# Design review: a minibinder for the Fusarium hypersensitive response-inducing protein

Target sequence: MKFFTTALLSAAAVSGYAVYEVKDFTASCVPHSTFCNYEFKVIQSGSMETWKTPVHCSAHVQSANYLLPDVKDAKCEDSSRTFSVKRSKKGLTFSVSQPVSPISNTVGKHFIPNKQLWQSKEPNAEIQAYKGPKDFKLNSTD

Starting binder sequence: SEEERKMIIRILEMMFEQLDEMKKRLEKMYKKSGGETRKMIEKLLFLIPEMFQFHFKIWQYYKSQ

All structures and binding changes here are computed predictions, not experimental observations.

## 1. Position 52

This design replaces F with Y at binder position 52 and is predicted to bind more loosely than the starting sequence, the initial reference. Either ring rests against target V100 and S101, so the added hydroxyl may be costly to bury there.

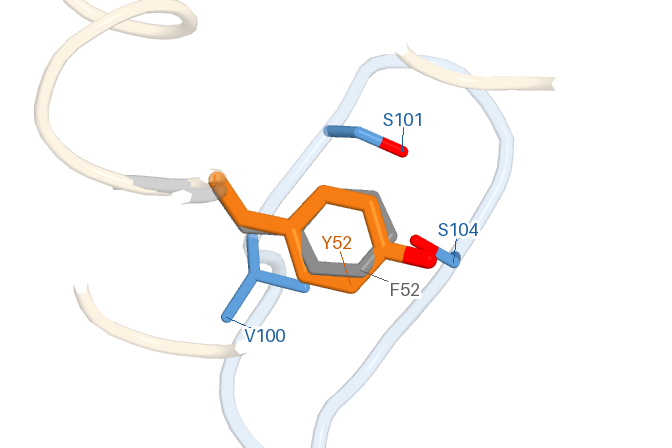
F to Y at position 52 near target V100, S101 and S104, with the old side chain gray, the new orange and the target blue. These views use one predicted model apiece and draw its polar contacts as dashes; a bond that most other predictions lack is treated as absent in the text.

## 2. Position 56

With F to H at position 56, predicted binding is impaired. Binder F56 covers target P99, V100, S101 and P102, whereas H56 cannot be placed reliably. This largely nonpolar patch probably suits a polar ring poorly.

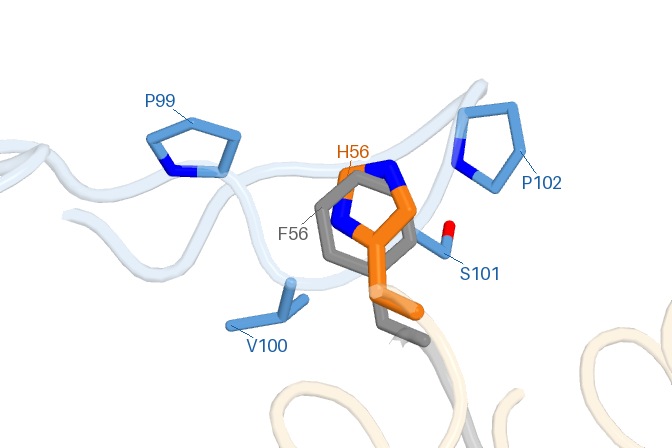
F to H at position 56, beside target P99 to P102.

## 3. Position 56

The modelled interface for F to V at position 56 is likely worse than the reference's. V56 reaches only target S101, and new binder contacts with target I103 and S104 do not compensate. Hydrophobicity seems insufficient without the ring's breadth.

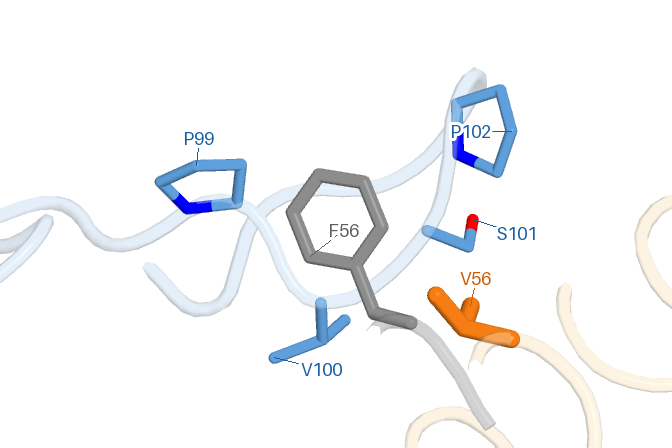
F to V at position 56, beside target P99 to P102.

## 4. Position 30

The variant with Y to H at position 30 is expected to associate about as readily as the reference, which stays. Both residues lie against target G16 and Y17, suggesting that a smaller flat ring suffices. Binder E42 also gains contact with target Y17.

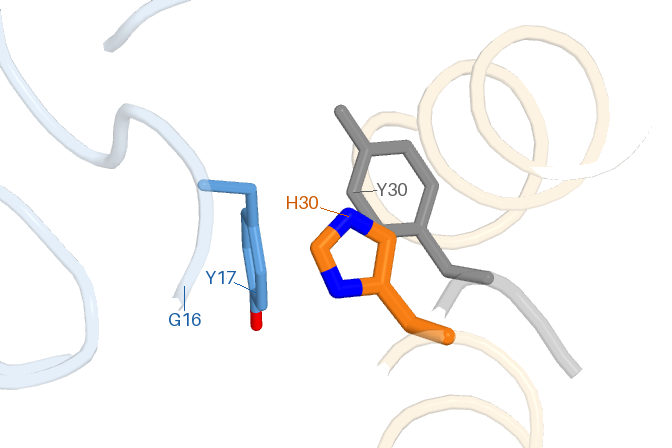
Y to H at position 30, with target G16 and Y17.

## 5. Position 64

Given S to N at position 64, predicted binding stays level. Neither residue, near the end of the binder's second helix, engages the target steadily, and S64 is retained.

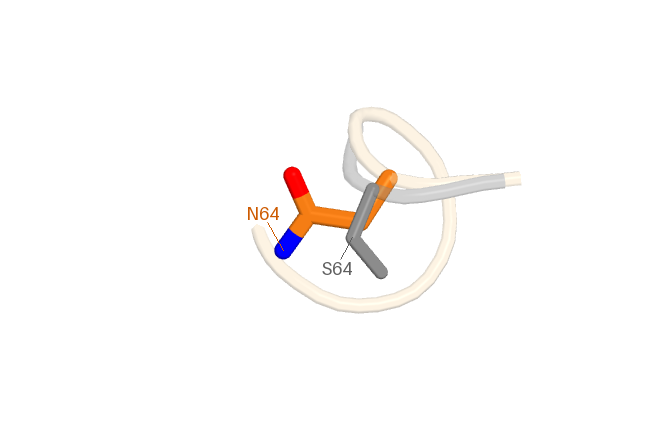
S to N at position 64, with no target residue close enough to draw.

## 6. Position 30

This design carries Y to E at position 30 and is predicted to bind far more loosely than the reference. The ring against target G16 and Y17 gives way to a side chain with no dependable placement. A flexible carboxylate is probably a poor substitute for that flat surface.

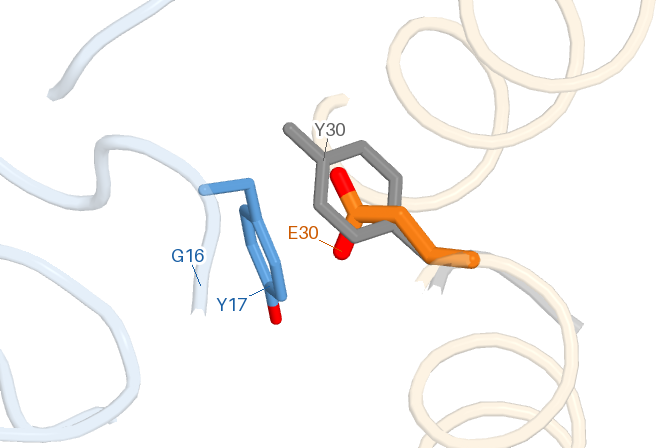
Y to E at position 30, overlaid on the reference pose by target G16 and Y17.

## 7. Positions 52 and 56

Under F to H at position 52 and F to E at position 56, computed binding is severely impaired. The original rings cover target P99 to P102 between them, and neither newcomer has a reliable position. Lost nonpolar packing is a plausible cause, though the two effects cannot be separated.

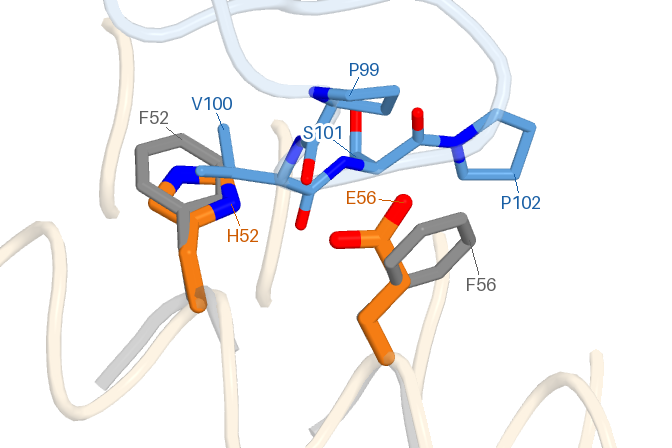
F to H at position 52 and F to E at position 56, overlaid on the reference pose by target P99 to P102.

## 8. Positions 45 and 46

For L to F at position 45 with F to N at position 46, the modelled interface is likely worse than the reference's. Binder L45 meets target Y17, and binder F46 meets target S45 and G46. Both replacements are uncertainly placed, and either could be responsible.

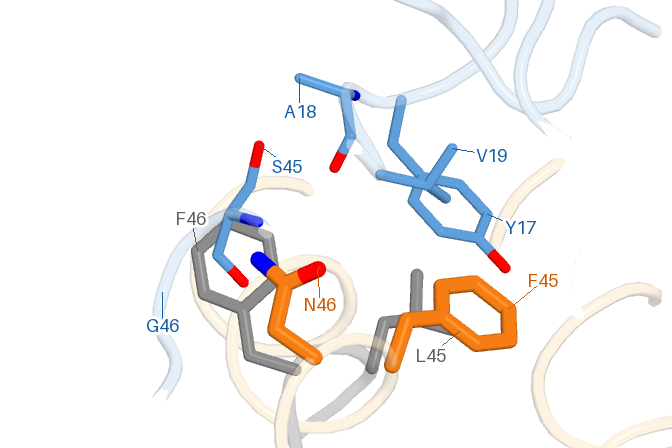
L to F at position 45 and F to N at position 46, near target Y17, S45 and G46.

## 9. Position 45

With L to A at position 45, the binder is expected to associate much less readily than the reference. L45 leans on target Y17, while the placement of A45 is unresolved. A methyl group is probably too short to support that ring.

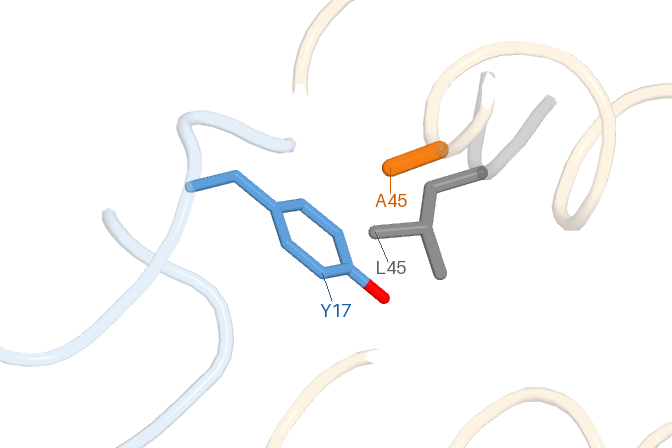
L to A at position 45, beside target Y17.

## 10. Position 46

Given F to H at position 46, predicted binding rises sharply. H46 keeps the packing against target S45 and G46 and adds a hydrogen bond to the backbone of target A18. Binder E42 also meets target Y17. Histidine likely suits this site because its ring offers nitrogens to a backbone group that phenylalanine cannot satisfy. This design becomes the reference.

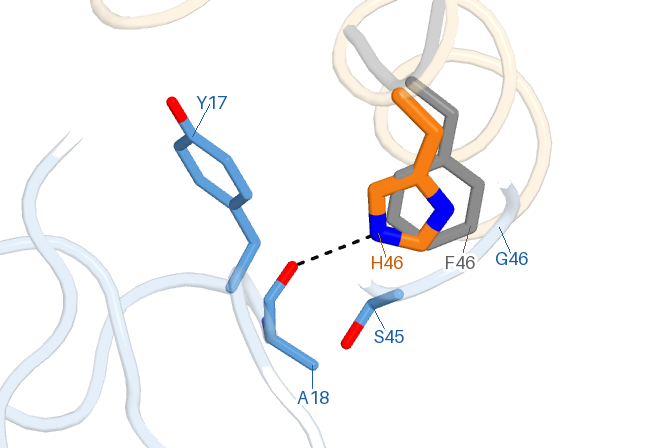
F to H at position 46, among target Y17, A18, S45 and G46.

## 11. Position 30

Here the replacement is Y to Q at position 30, and the result is a looser predicted binder. In the new reference, Y30 contacts target G16 and Y17 and hydrogen bonds to the G16 backbone. Q30 keeps only the Y17 contact. Binder R38 picks up a bond to that backbone, while binder Q53 loses target V100. The ring's packing may matter more than its hydrogen bond.

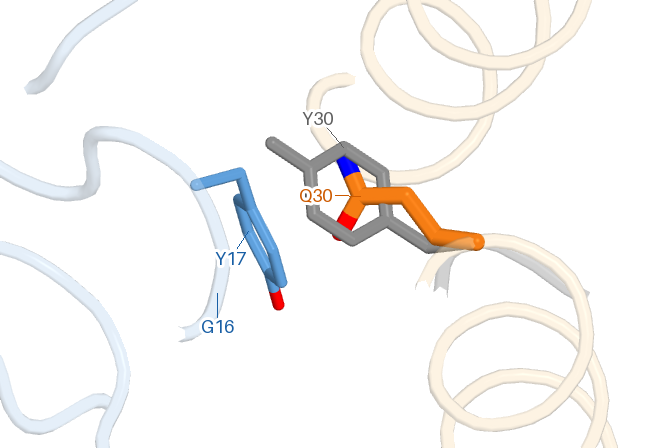
Y to Q at position 30, with target G16 and Y17.

## 12. Positions 30 and 31

Under Y to E at position 30 and K to Q at position 31, predicted binding is greatly impaired. E30 only grazes target G16 and Y17, and neither residue at 31 holds a steady contact. Binder Q53 gains a hydrogen bond to target Q98. Design 6 suggests that E30 alone could explain the loss.

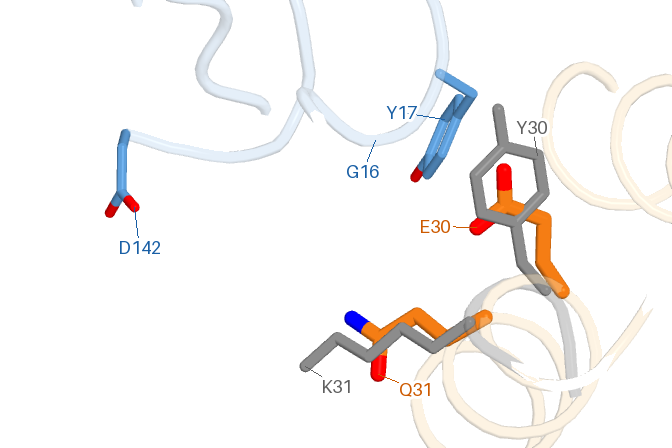
Y to E at position 30 and K to Q at position 31, near target G16, Y17 and D142.

## 13. Position 30

The computed interface for Y to D at position 30 is likely worse than the reference's. D30 loses target G16 and merely brushes target Y17, again suggesting that this loop prefers a ring.

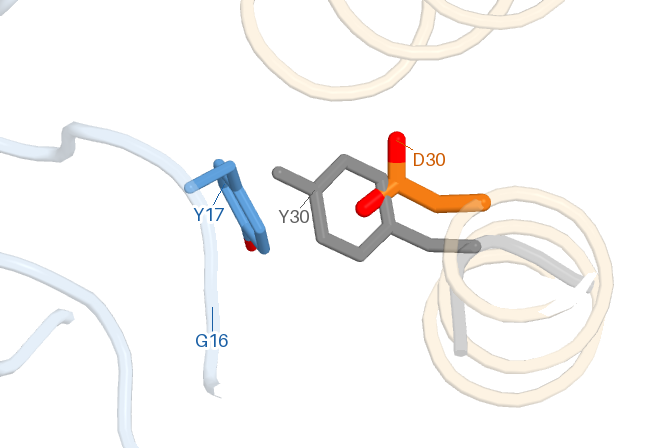
Y to D at position 30, with target G16 and Y17.

## 14. Positions 23 and 27

The variant with K to M at position 23 and E to Y at position 27 is expected to associate less readily than the reference. Position 23 stays marginal. Y27 trades the hydrogen bond to target Y17 for one to the target S15 backbone, and spreads over target G16, Y17 and D142. Further contacts form elsewhere. The lost bond may outweigh these gains, but neither replacement is isolated.

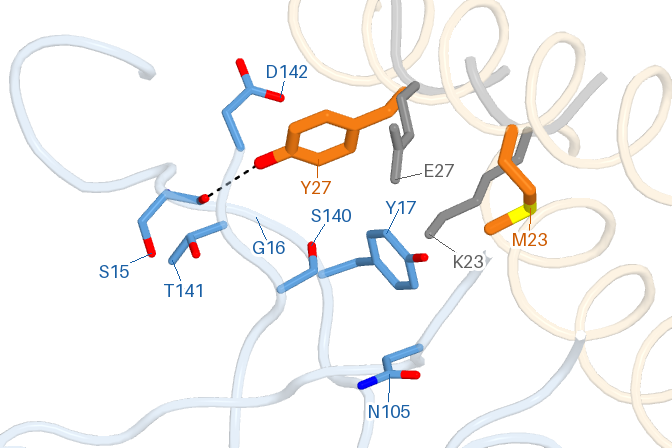
K to M at position 23 and E to Y at position 27, near target S15, G16, Y17, N105 and D142.

## 15. Position 38

Given R to F at position 38, predicted binding drops steeply. Neither side chain touches the target consistently, so the contacts do not explain this.

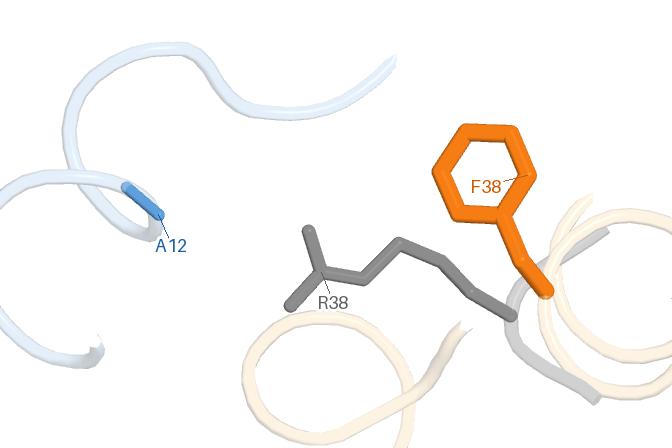
R to F at position 38, with target A12.

## 16. Position 49

This design carries P to I at position 49 and is predicted to bind more tightly than the reference. P49 sits against target T106, while I49 lightly touches target Y17, V19, Q44 and T106. Such faint contacts explain little, but removing proline may steady the binder's second helix. I49 joins H46 in the reference.

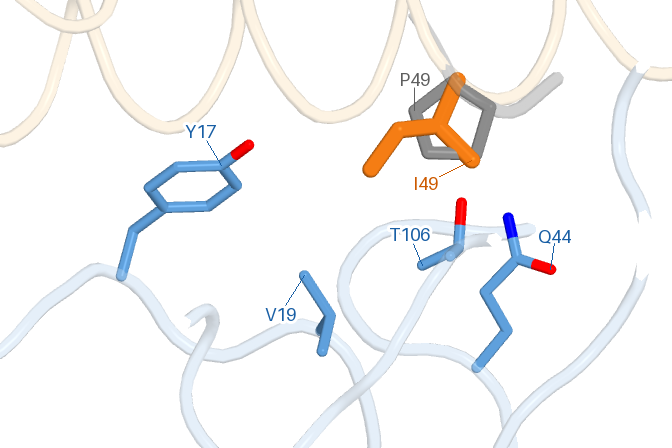
P to I at position 49, among target Y17, V19, Q44 and T106.

## 17. Position 13

With E to Y at position 13, predicted binding is preserved. E13 has no lasting contact, whereas Y13 reaches target P102. Binder F16, F56 and W59 already contact that proline, perhaps making another ring redundant. The reference keeps E13.

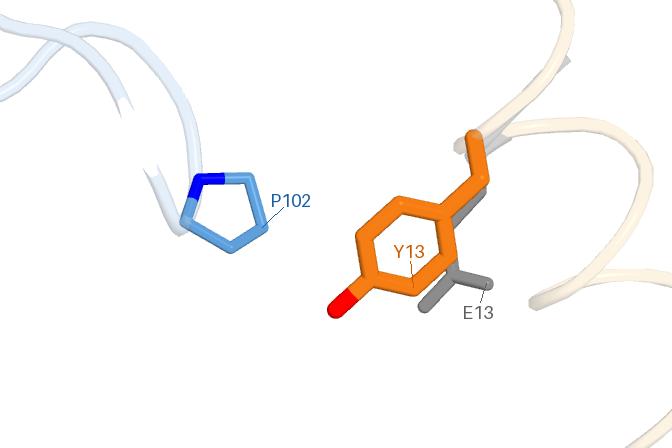
E to Y at position 13, beside target P102.

## 18. Positions 50 and 53

For E to N at position 50 with Q to V at position 53, the modelled interface is likely better than the reference's. N50 keeps contact with target S47 and adds hydrogen bonds to target Q44 and the G46 backbone. V53 gives up the Q53 bond to target Q44 and only skims Q44, Q98 and V100, while binder I49 settles against target T106. An amide that both donates and accepts may suit this polar site, though neither replacement can be credited alone. Both enter the reference.

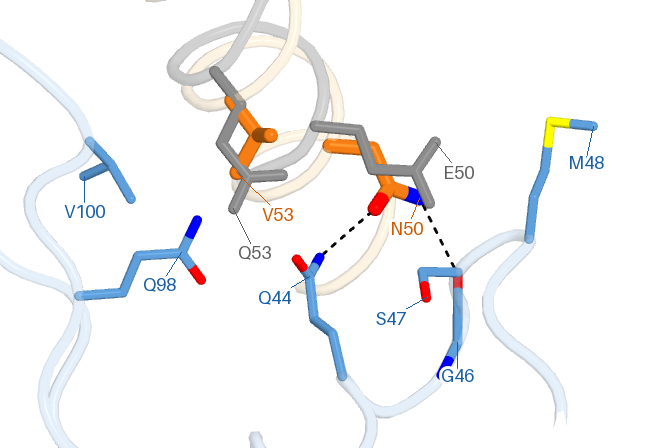
E to N at position 50 and Q to V at position 53, near target Q44, G46, S47, Q98 and V100.

## 19. Position 38

With R to K at position 38, the binder is expected to associate as readily as the reference, and R38 stays. Neither residue makes a steady target contact. Set beside design 15, this hints that positive charge or polarity matters here.

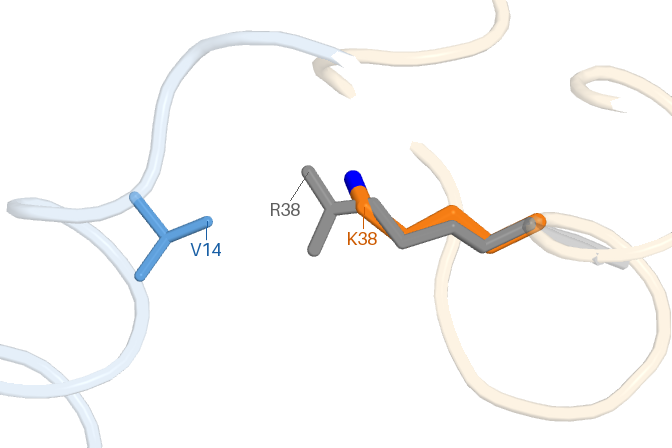
R to K at position 38, with target V14.

## What the predictions favor

The best design combines F to H at position 46, P to I at position 49, E to N at position 50 and Q to V at position 53. It is predicted to bind far better than the start, with a confidently modelled interface.

Final binder sequence: SEEERKMIIRILEMMFEQLDEMKKRLEKMYKKSGGETRKMIEKLLHLIINMFVFHFKIWQYYKSQ

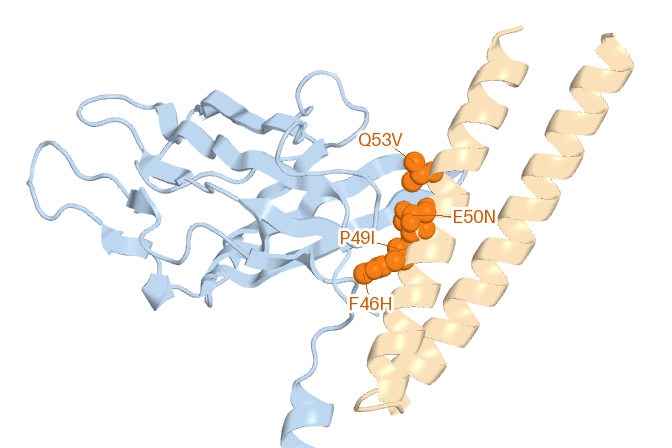
The final complex, with the target pale blue, the binder pale orange and the replaced side chains as orange spheres.

Over target P99 to P102, the predictions favor broad nonpolar rings, supplied by binder F16, F52, F56 and W59. Around target Y17, they favor leucine at binder position 45, a Y or H ring at 30 and probably the hydrogen bond from E27. In the final model, binder K31 also forms a salt bridge with target D142.

Target A18 and Q44 to S47 appear to want hydrogen-bonding partners: binder H46, and N50 in combination with V53. Isoleucine is preferred to proline at binder position 49.

On the binder, the predictions argue against added polarity at 52 or 56, small side chains at 45 or 56, acids or glutamine at 30, and phenylalanine in place of R or K at 38.